# Editing a minibinder against the Sphingomonas head-tail joining protein

Target, the head-tail joining protein from Sphingomonas: MGFSERRRFLVDAGFEEFGEPAEYIDVTAGTKLPVVIRRRDRDEEDRFGNVSIKSRSIIFRVRSWQVRQPQPGDLIEVSGGDLAGLYEVRPDPMLDAKGVWDCPVERRAQ

Starting binder: SEEILKLLIKISNIVAKQLKKLLKFFKENKDELSEEEVEEVKKALKQLKRLYISTMLQIEDIADIVIGSYREIIDEAFEQFTKIIKEFDKIVQ

In silico complex, binder last:
């Protein structure tokens, strides 16, 4: 088993152990795709002169072999748990070196 | 971050060793354990598995920013992880 296969095995193990089942909704195509997501909170810091302002955004991580290229405006519906609900993907999803997308999301009212 | 990587590798080896020992114990003694004891051992195995996966994910997060000299050690840790988790999945339901 090569390095890429071992890295992918670890990523899959992490999603299986710590992830939440969800549906990725491609709004343009009108399609739904089952996925597993992992939540990552990111503290963001903005500077205005000598004052730092800290804010928090919600990141959903999804494997690129489940969703090739997530797009702003698409939806993620989490079926259960504390994260249950509908979320909109916001600019800009970022692909990391291990093939996992960090998708900024905002919760939508249902 | 190099110091954190060294510590994480050390932790991963300790957890791997403990997980291998408990897997061997469970495989060899499962039929002699009560239902309650089987569930207690399974719980401990699952907790070790979660710790092991978490530790390896942290190693991976650092691996891309640590240059050169640790690649072989990290590759060995990933290979060991893959083998142990596959064995876990065979033995624990």
């Amino acid at each position: 088993m090569g390095f890429s296969e071992r890295r992918r095995f670890l990523v899959d193990a992490g999603f299986e152990e710590f992830g939440e089942p969800a549906e990725y909704i491609d709004v343009t195509a009108g399609t739904k795709l089952p996925v597993v997501i992992r939540r990552r909170d990111r503290d963001e810091e903005d500077r205005f002169g000598n004052v730092s302002i800290k804010s928090r955004s919600i990141i959903f991580r999804v494997r690129s072999w489940q969703v090739r290229q997530p797009q702003p405006g698409d939806l993620i519906e989490v079926s259960g748990g504390d994260l249950a609900g509908l979320y909109e993907v916001r600019p800009d999803p970022m692909l990391d070196a291990k093939g996992v997308w960090d998708c900024p999301v905002e919760r939508r009212a249902q | 971050s190099e110091e954190i990587l060294k510590l994480l590798i050390k932790i991963s080896n300790i957890v791997a060793k403990q997980l291998k020992k408990l897997l061997k114990f469970f495989k060899e003694n499962k039929d002699e354990l009560s239902e309650e004891e089987v569930e207690e051992v399974k719980k401990a195995l699952k907790q070790l598995k979660r710790l092991y996966i978490s530790t390896m994910l942290q190693i991976e997060d650092i691996a891309d920013i640590v240059i050169g000299s640790y690649r072989e050690i990290i590759d060995e840790a990933f290979e060991q992880f893959t083998k142990i988790i596959k064995e876990f999945d065979k033995i624990v339901q």

All structures and binding outcomes described here were computed predictions, not experimental measurements.

## Round 1: E60D

The binder edit E60D, in helix 2, was computed to be favorable. Aspartate kept glutamate's salt bridges to target R7 and K98 and its packing against L10 and K98, though not against R7. Binder S54 also gained contact with target F18. The shorter acid may have let the helix settle closer while still pairing with both positive charges. E60D was carried forward.

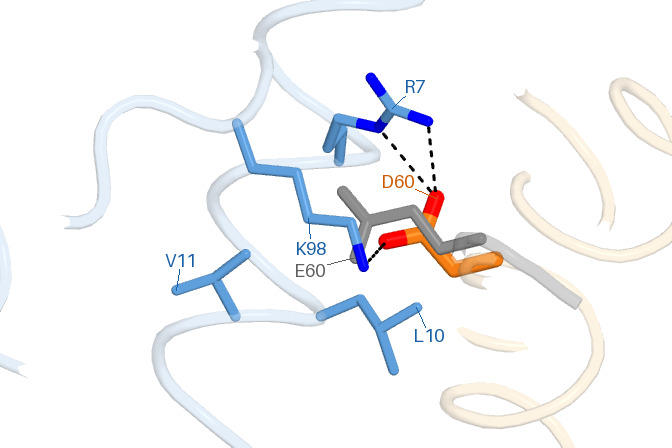
E60D, with the old side chain in gray, the new one in orange, and target R7, L10, V11 and K98 in blue. The close-ups each come from a single predicted structure, whose polar contacts are dashed; the description keeps to bonds found in a majority of the models.

## Round 2: D60V

D60V gave weaker predicted binding than the best design so far. Valine still touched target L10 and K98, but the salt bridges to R7 and K98 were gone. Nonpolar contact apparently could not replace charge pairing here, and D60 stayed.

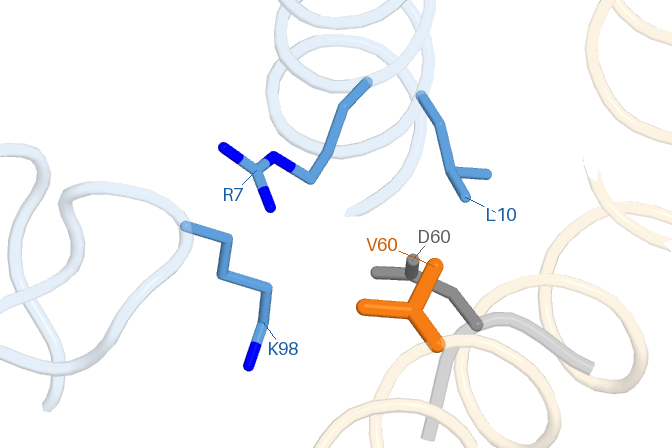
D60V beside target R7, L10 and K98.

## Round 3: T82I

T82I, in helix 3, left predicted binding essentially unchanged. Isoleucine retained threonine's contacts with target M1 and F9 and also reached R6, which formed a salt bridge with binder E79. These additions brought no evident benefit, and the edit was not kept.

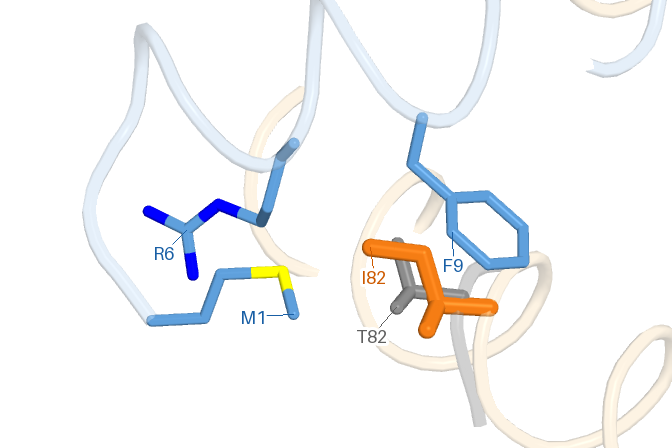
T82I with target M1, R6 and F9.

## Round 4: I53A/D64P/F78Y/E79Q

I53A/D64P/F78Y/E79Q was computed to be unfavorable and was dropped. In helix 2, I53 had rested against target A13, E17 and F18, whereas alanine only grazed the surface. P64 lost aspartate's salt bridge to target R7. In helix 3, Y78 still met target F3, R6 and L10, and Q79 still met R6. The helix 2 edits therefore seemed the likelier causes, although neither was tested alone.

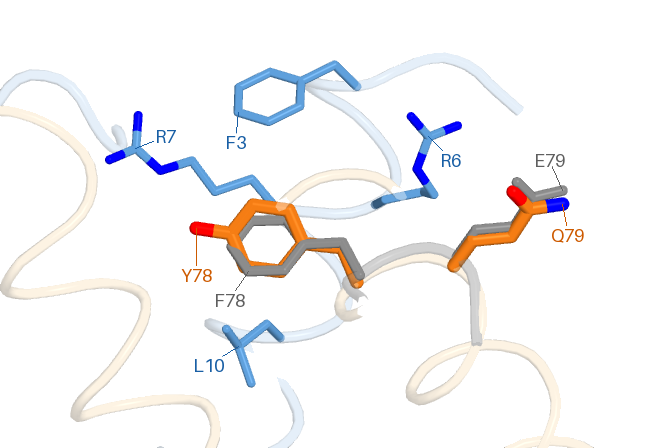
F78Y and E79Q near target F3, R6, R7 and L10.

## Round 5: I53W/E79R/T82F/I85W

With I53W/E79R/T82F/I85W, predicted binding was far weaker, and the set was discarded. The binder could not be placed reliably, so its new contacts were unknown. Large aromatics may have crowded the places where I53 had met target A13, E17 and F18, and where T82 and I85 had met target F9. E79R may also have repelled target R6.

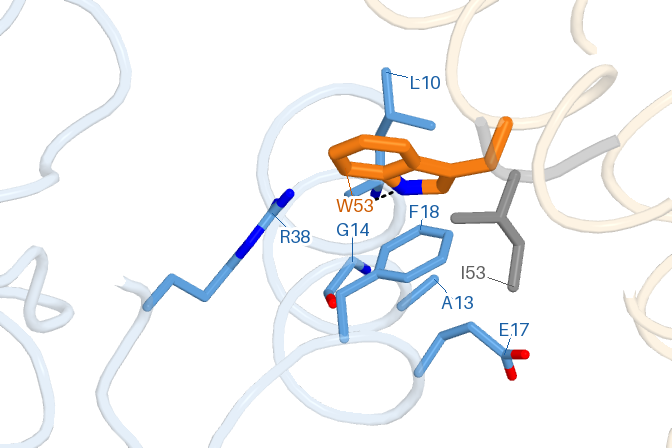
I53W with target residues including A13, E17 and F18.

## Round 6: D64E/F78A/F81Y/K86M

D64E/F78A/F81Y/K86M weakened predicted binding and was not retained. Binder F78 had covered target F3, R6 and L10, but alanine merely brushed R6. Y81 kept contact with target F9 and L10 while losing A13. E64 preserved the salt bridge to target R7, and M86 stayed against target F9. Reduced packing along helix 3 was a plausible cause.

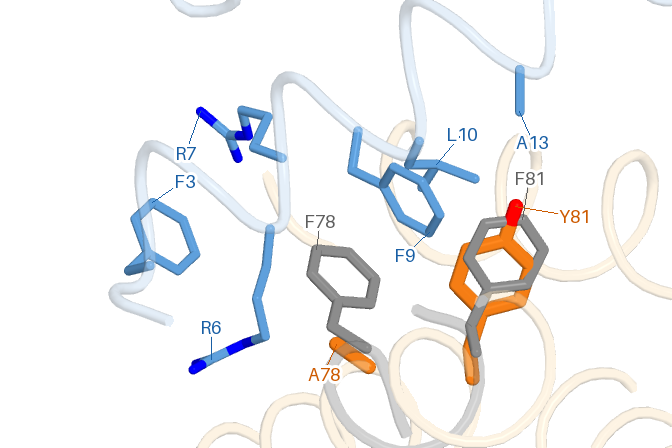
F81Y and F78A facing target F3, R6, F9, L10 and A13.

## Round 7: I53M/S54W/L57Y/F78V

I53M/S54W/L57Y/F78V was computed to be strongly unfavorable and was set aside. No dependable model of the complex emerged. Binder I53, S54 and L57 had all touched target F18, so larger side chains may have overfilled that shared space. Valine may also have been too small to cover the patch beneath binder F78.

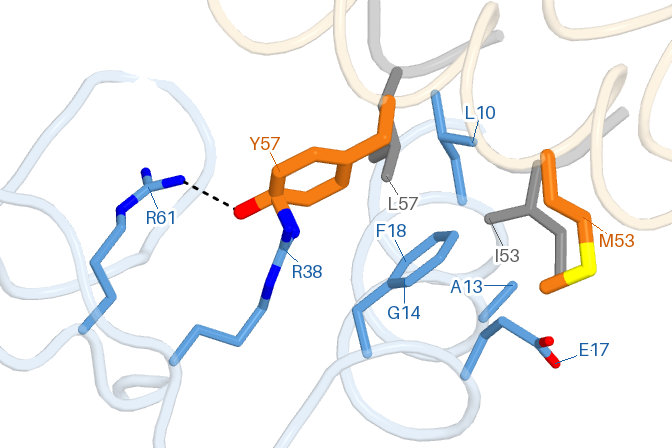
I53M and L57Y near target L10, G14, F18 and R38.

## Round 8: R50E/D64E/T82Q/K86R

Predicted binding was weaker after R50E/D64E/T82Q/K86R, so the best design so far stood. In helix 2, R50 had formed a salt bridge with target E17 and a hydrogen bond to its backbone. Glutamate instead put two negative charges together, a likely penalty even though binder K49 now paired with E17. Q82 lost target M1, while E64 and R86 kept their predecessors' contacts.

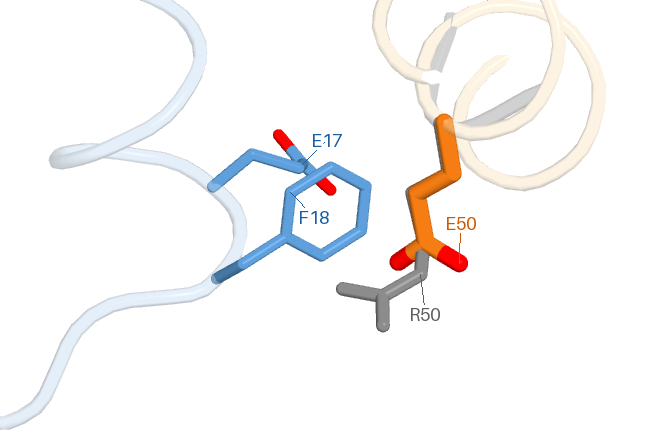
R50E beside target E17 and F18.

## Round 9: R50M/L57D/A63P/F78L

R50M/L57D/A63P/F78L was computed to be unfavorable and went no further. M50 kept its packing but lost the polar bonds to target E17. D57 traded leucine's contacts with target L10 and F18 for a salt bridge to R38, and L78 retained phenylalanine's partners. Binder D61 gained a salt bridge to target R40, while D64 lost its own to target R7, perhaps because P63 disturbed helix 2. The new charge pairs apparently did not offset the losses.

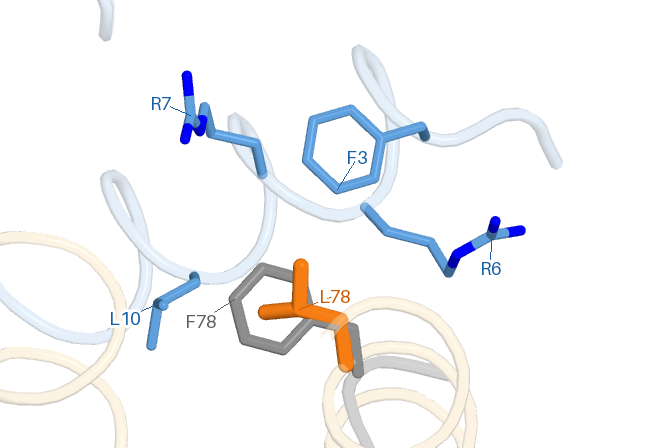
F78L with target F3, R6, R7 and L10.

## Round 10: K49R/D61E/E79G/T82Q

K49R/D61E/E79G/T82Q was computed to be roughly neutral and was not adopted. R49 turned a marginal contact with target E17 into a salt bridge, and E61 maintained the one to target K98. G79 largely withdrew from target R6, which paired with binder D75, and Q82 lost target M1. Gains and losses may have balanced, or each may have mattered little.

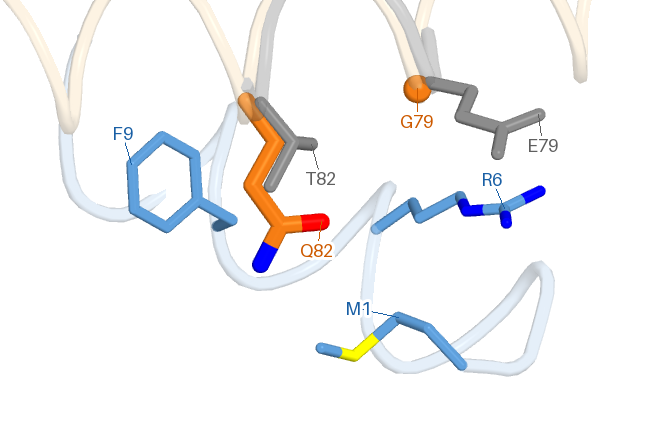
T82Q and E79G near target M1, R6 and F9.

## Round 11: A63V/R71G/D75I/F78Y

A63V/R71G/D75I/F78Y made predicted binding stronger, and all four edits were carried forward. Y78 added target R7 to phenylalanine's contacts with F3, R6 and L10. Binder D60 gained a backbone hydrogen bond with target R7, and E79 a salt bridge with target R6. Neither V63 nor the loop residue G71 touched the target consistently, and I75 in helix 3 made less contact with target F3 than aspartate had.

A better fit around the two target arginines may explain the gain. Tyrosine could not be credited alone, since it was never isolated and had also appeared in the unfavorable round 4.

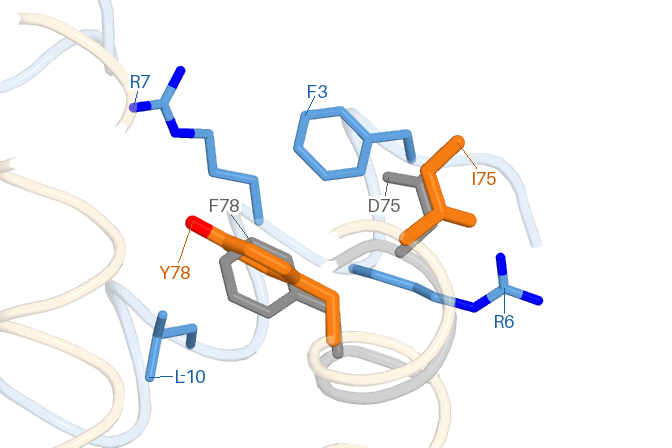
F78Y and D75I with target F3, R6, R7 and L10.

## Round 12: I53Q/D60K/Y78M/K86R

I53Q/D60K/Y78M/K86R gave much weaker predicted binding than the best design so far and was rejected. The modelled placement was too uncertain to assign contacts. Lysine replaced the acid that had paired with target R7 and K98, making repulsion a reasonable suspect, although losing the binder's nonpolar I53 and aromatic Y78 could also have contributed.

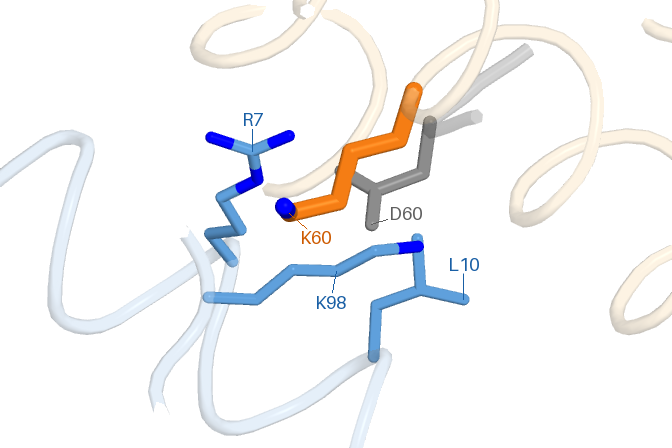
D60K laid onto the earlier design's pose, beside target R7, L10 and K98.

## Round 13: N13K

N13K made no appreciable difference to predicted binding and was not kept. Neither side chain at this helix 1 position held a lasting contact with the target, which probably explained why the added charge was tolerated.

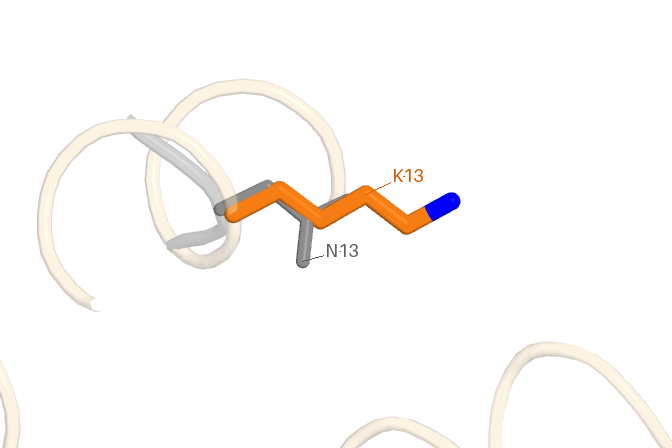
N13K, with no target residue close enough to be drawn.

## Round 14: E79D

After E79D, predicted binding stayed about level. Aspartate preserved both the packing and the salt bridge with target R6, which binder I75 now also touched. Binder D60 lost its backbone hydrogen bond with target R7, and T82 lost target M1, suggesting that neither contact was decisive. E79 remained.

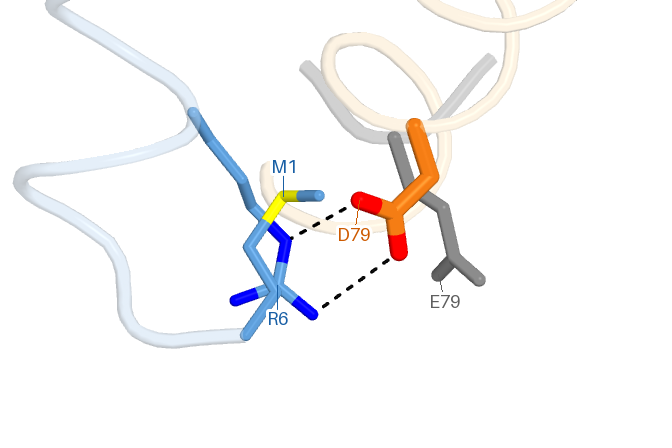
E79D beside target M1 and R6.

## Round 15: I53H/D60Y/D61E/Y78W

I53H/D60Y/D61E/Y78W was computed to be highly unfavorable and was abandoned. With no trustworthy bound arrangement, contacts could not explain the result. D60Y removed the charge that had paired with target R7 and K98, while H53 and W78 changed the shape of two packing positions. D61E, tolerated in round 10, seemed a less likely cause.

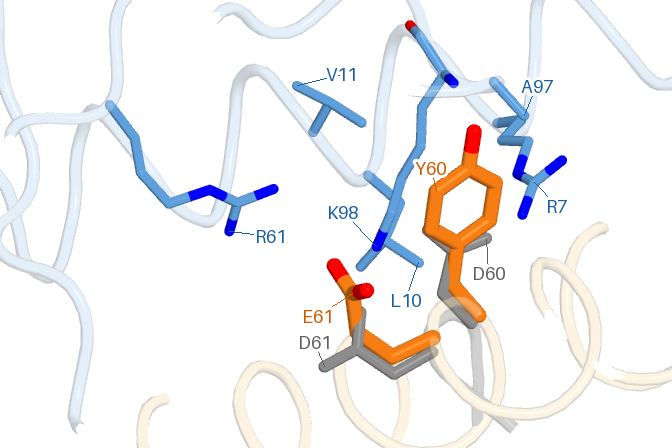
D60Y and D61E laid onto the earlier design's pose, near target R7, L10, A97 and K98.

## Round 16: I53V/L57N/I75K/E79A

Predicted binding became far weaker with I53V/L57N/I75K/E79A, and none of these edits was kept. Binder L57 had nestled against target L10, G14 and F18, whereas asparagine hydrogen-bonded to R38 and the L10 backbone. V53 retained isoleucine's partners, and K75 leaned on target F3. A79 lost the salt bridge to target R6, and binder R50, D60 and Y78 each lost some packing. As in round 9, polar bonds at position 57 seemed a poor exchange for hydrophobic contact, though that edit was not isolated.

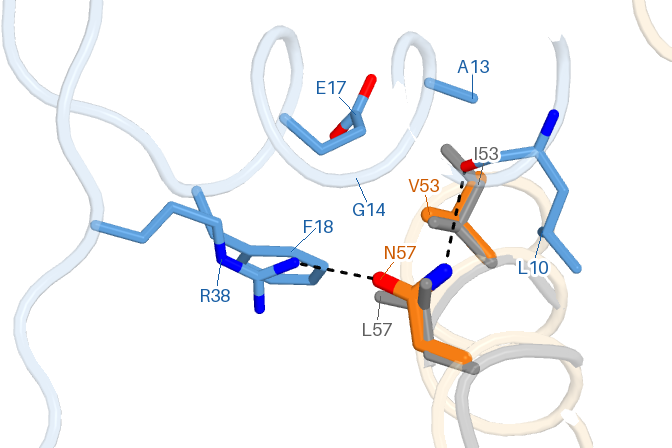
I53V and L57N with target L10, A13, G14, E17, F18 and R38.

## Final design: E60D/A63V/R71G/D75I/F78Y

The best design overall came from round 11, with a confidently modelled interface and far stronger predicted binding than the start.

Final binder: SEEILKLLIKISNIVAKQLKKLLKFFKENKDELSEEEVEEVKKALKQLKRLYISTMLQIDDIVDIVIGSYGEIIIEAYEQFTKIIKEFDKIVQ

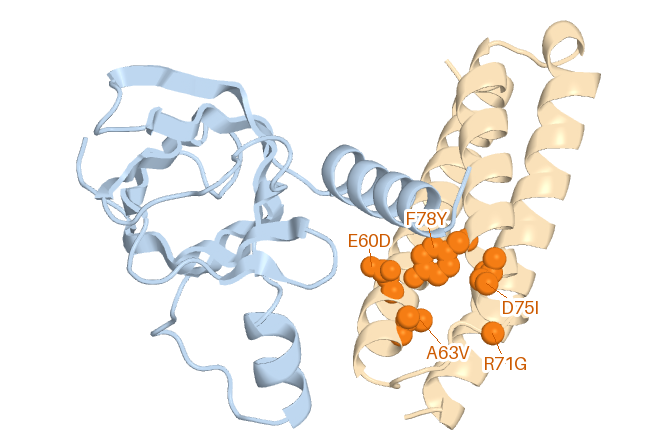
The final complex, with the target in pale blue, the binder in pale orange and side chains that differ from the start as orange spheres.

## What this target wanted from a binder

The predictions favored a hydrophobic face on binder helices 2 and 3, laid over target F3, F9, L10, A13 and F18. Medium-sized nonpolar side chains at I53, M56, L57 and I85 carried it, together with aromatic rings at Y78 and F81. Sets that placed alanine at 53 or 78, made 57 polar or introduced several bulky rings were computed to be unfavorable, although individual contributions remained unresolved.

Around that face, the predictions favored complementary charges. The clearest preference, supported by single edits, was for aspartate at binder position 60, paired with target R7 and K98. Binder D61 and D64 added acids to the same patch, while binder R50 paired with target E17. Positions 13, 79 and 82 tolerated the single edits tried. The modelled results argued for keeping 60 acidic and 50 basic, avoiding proline in helix 2, and preserving hydrophobic packing even where a polar replacement offered new bonds.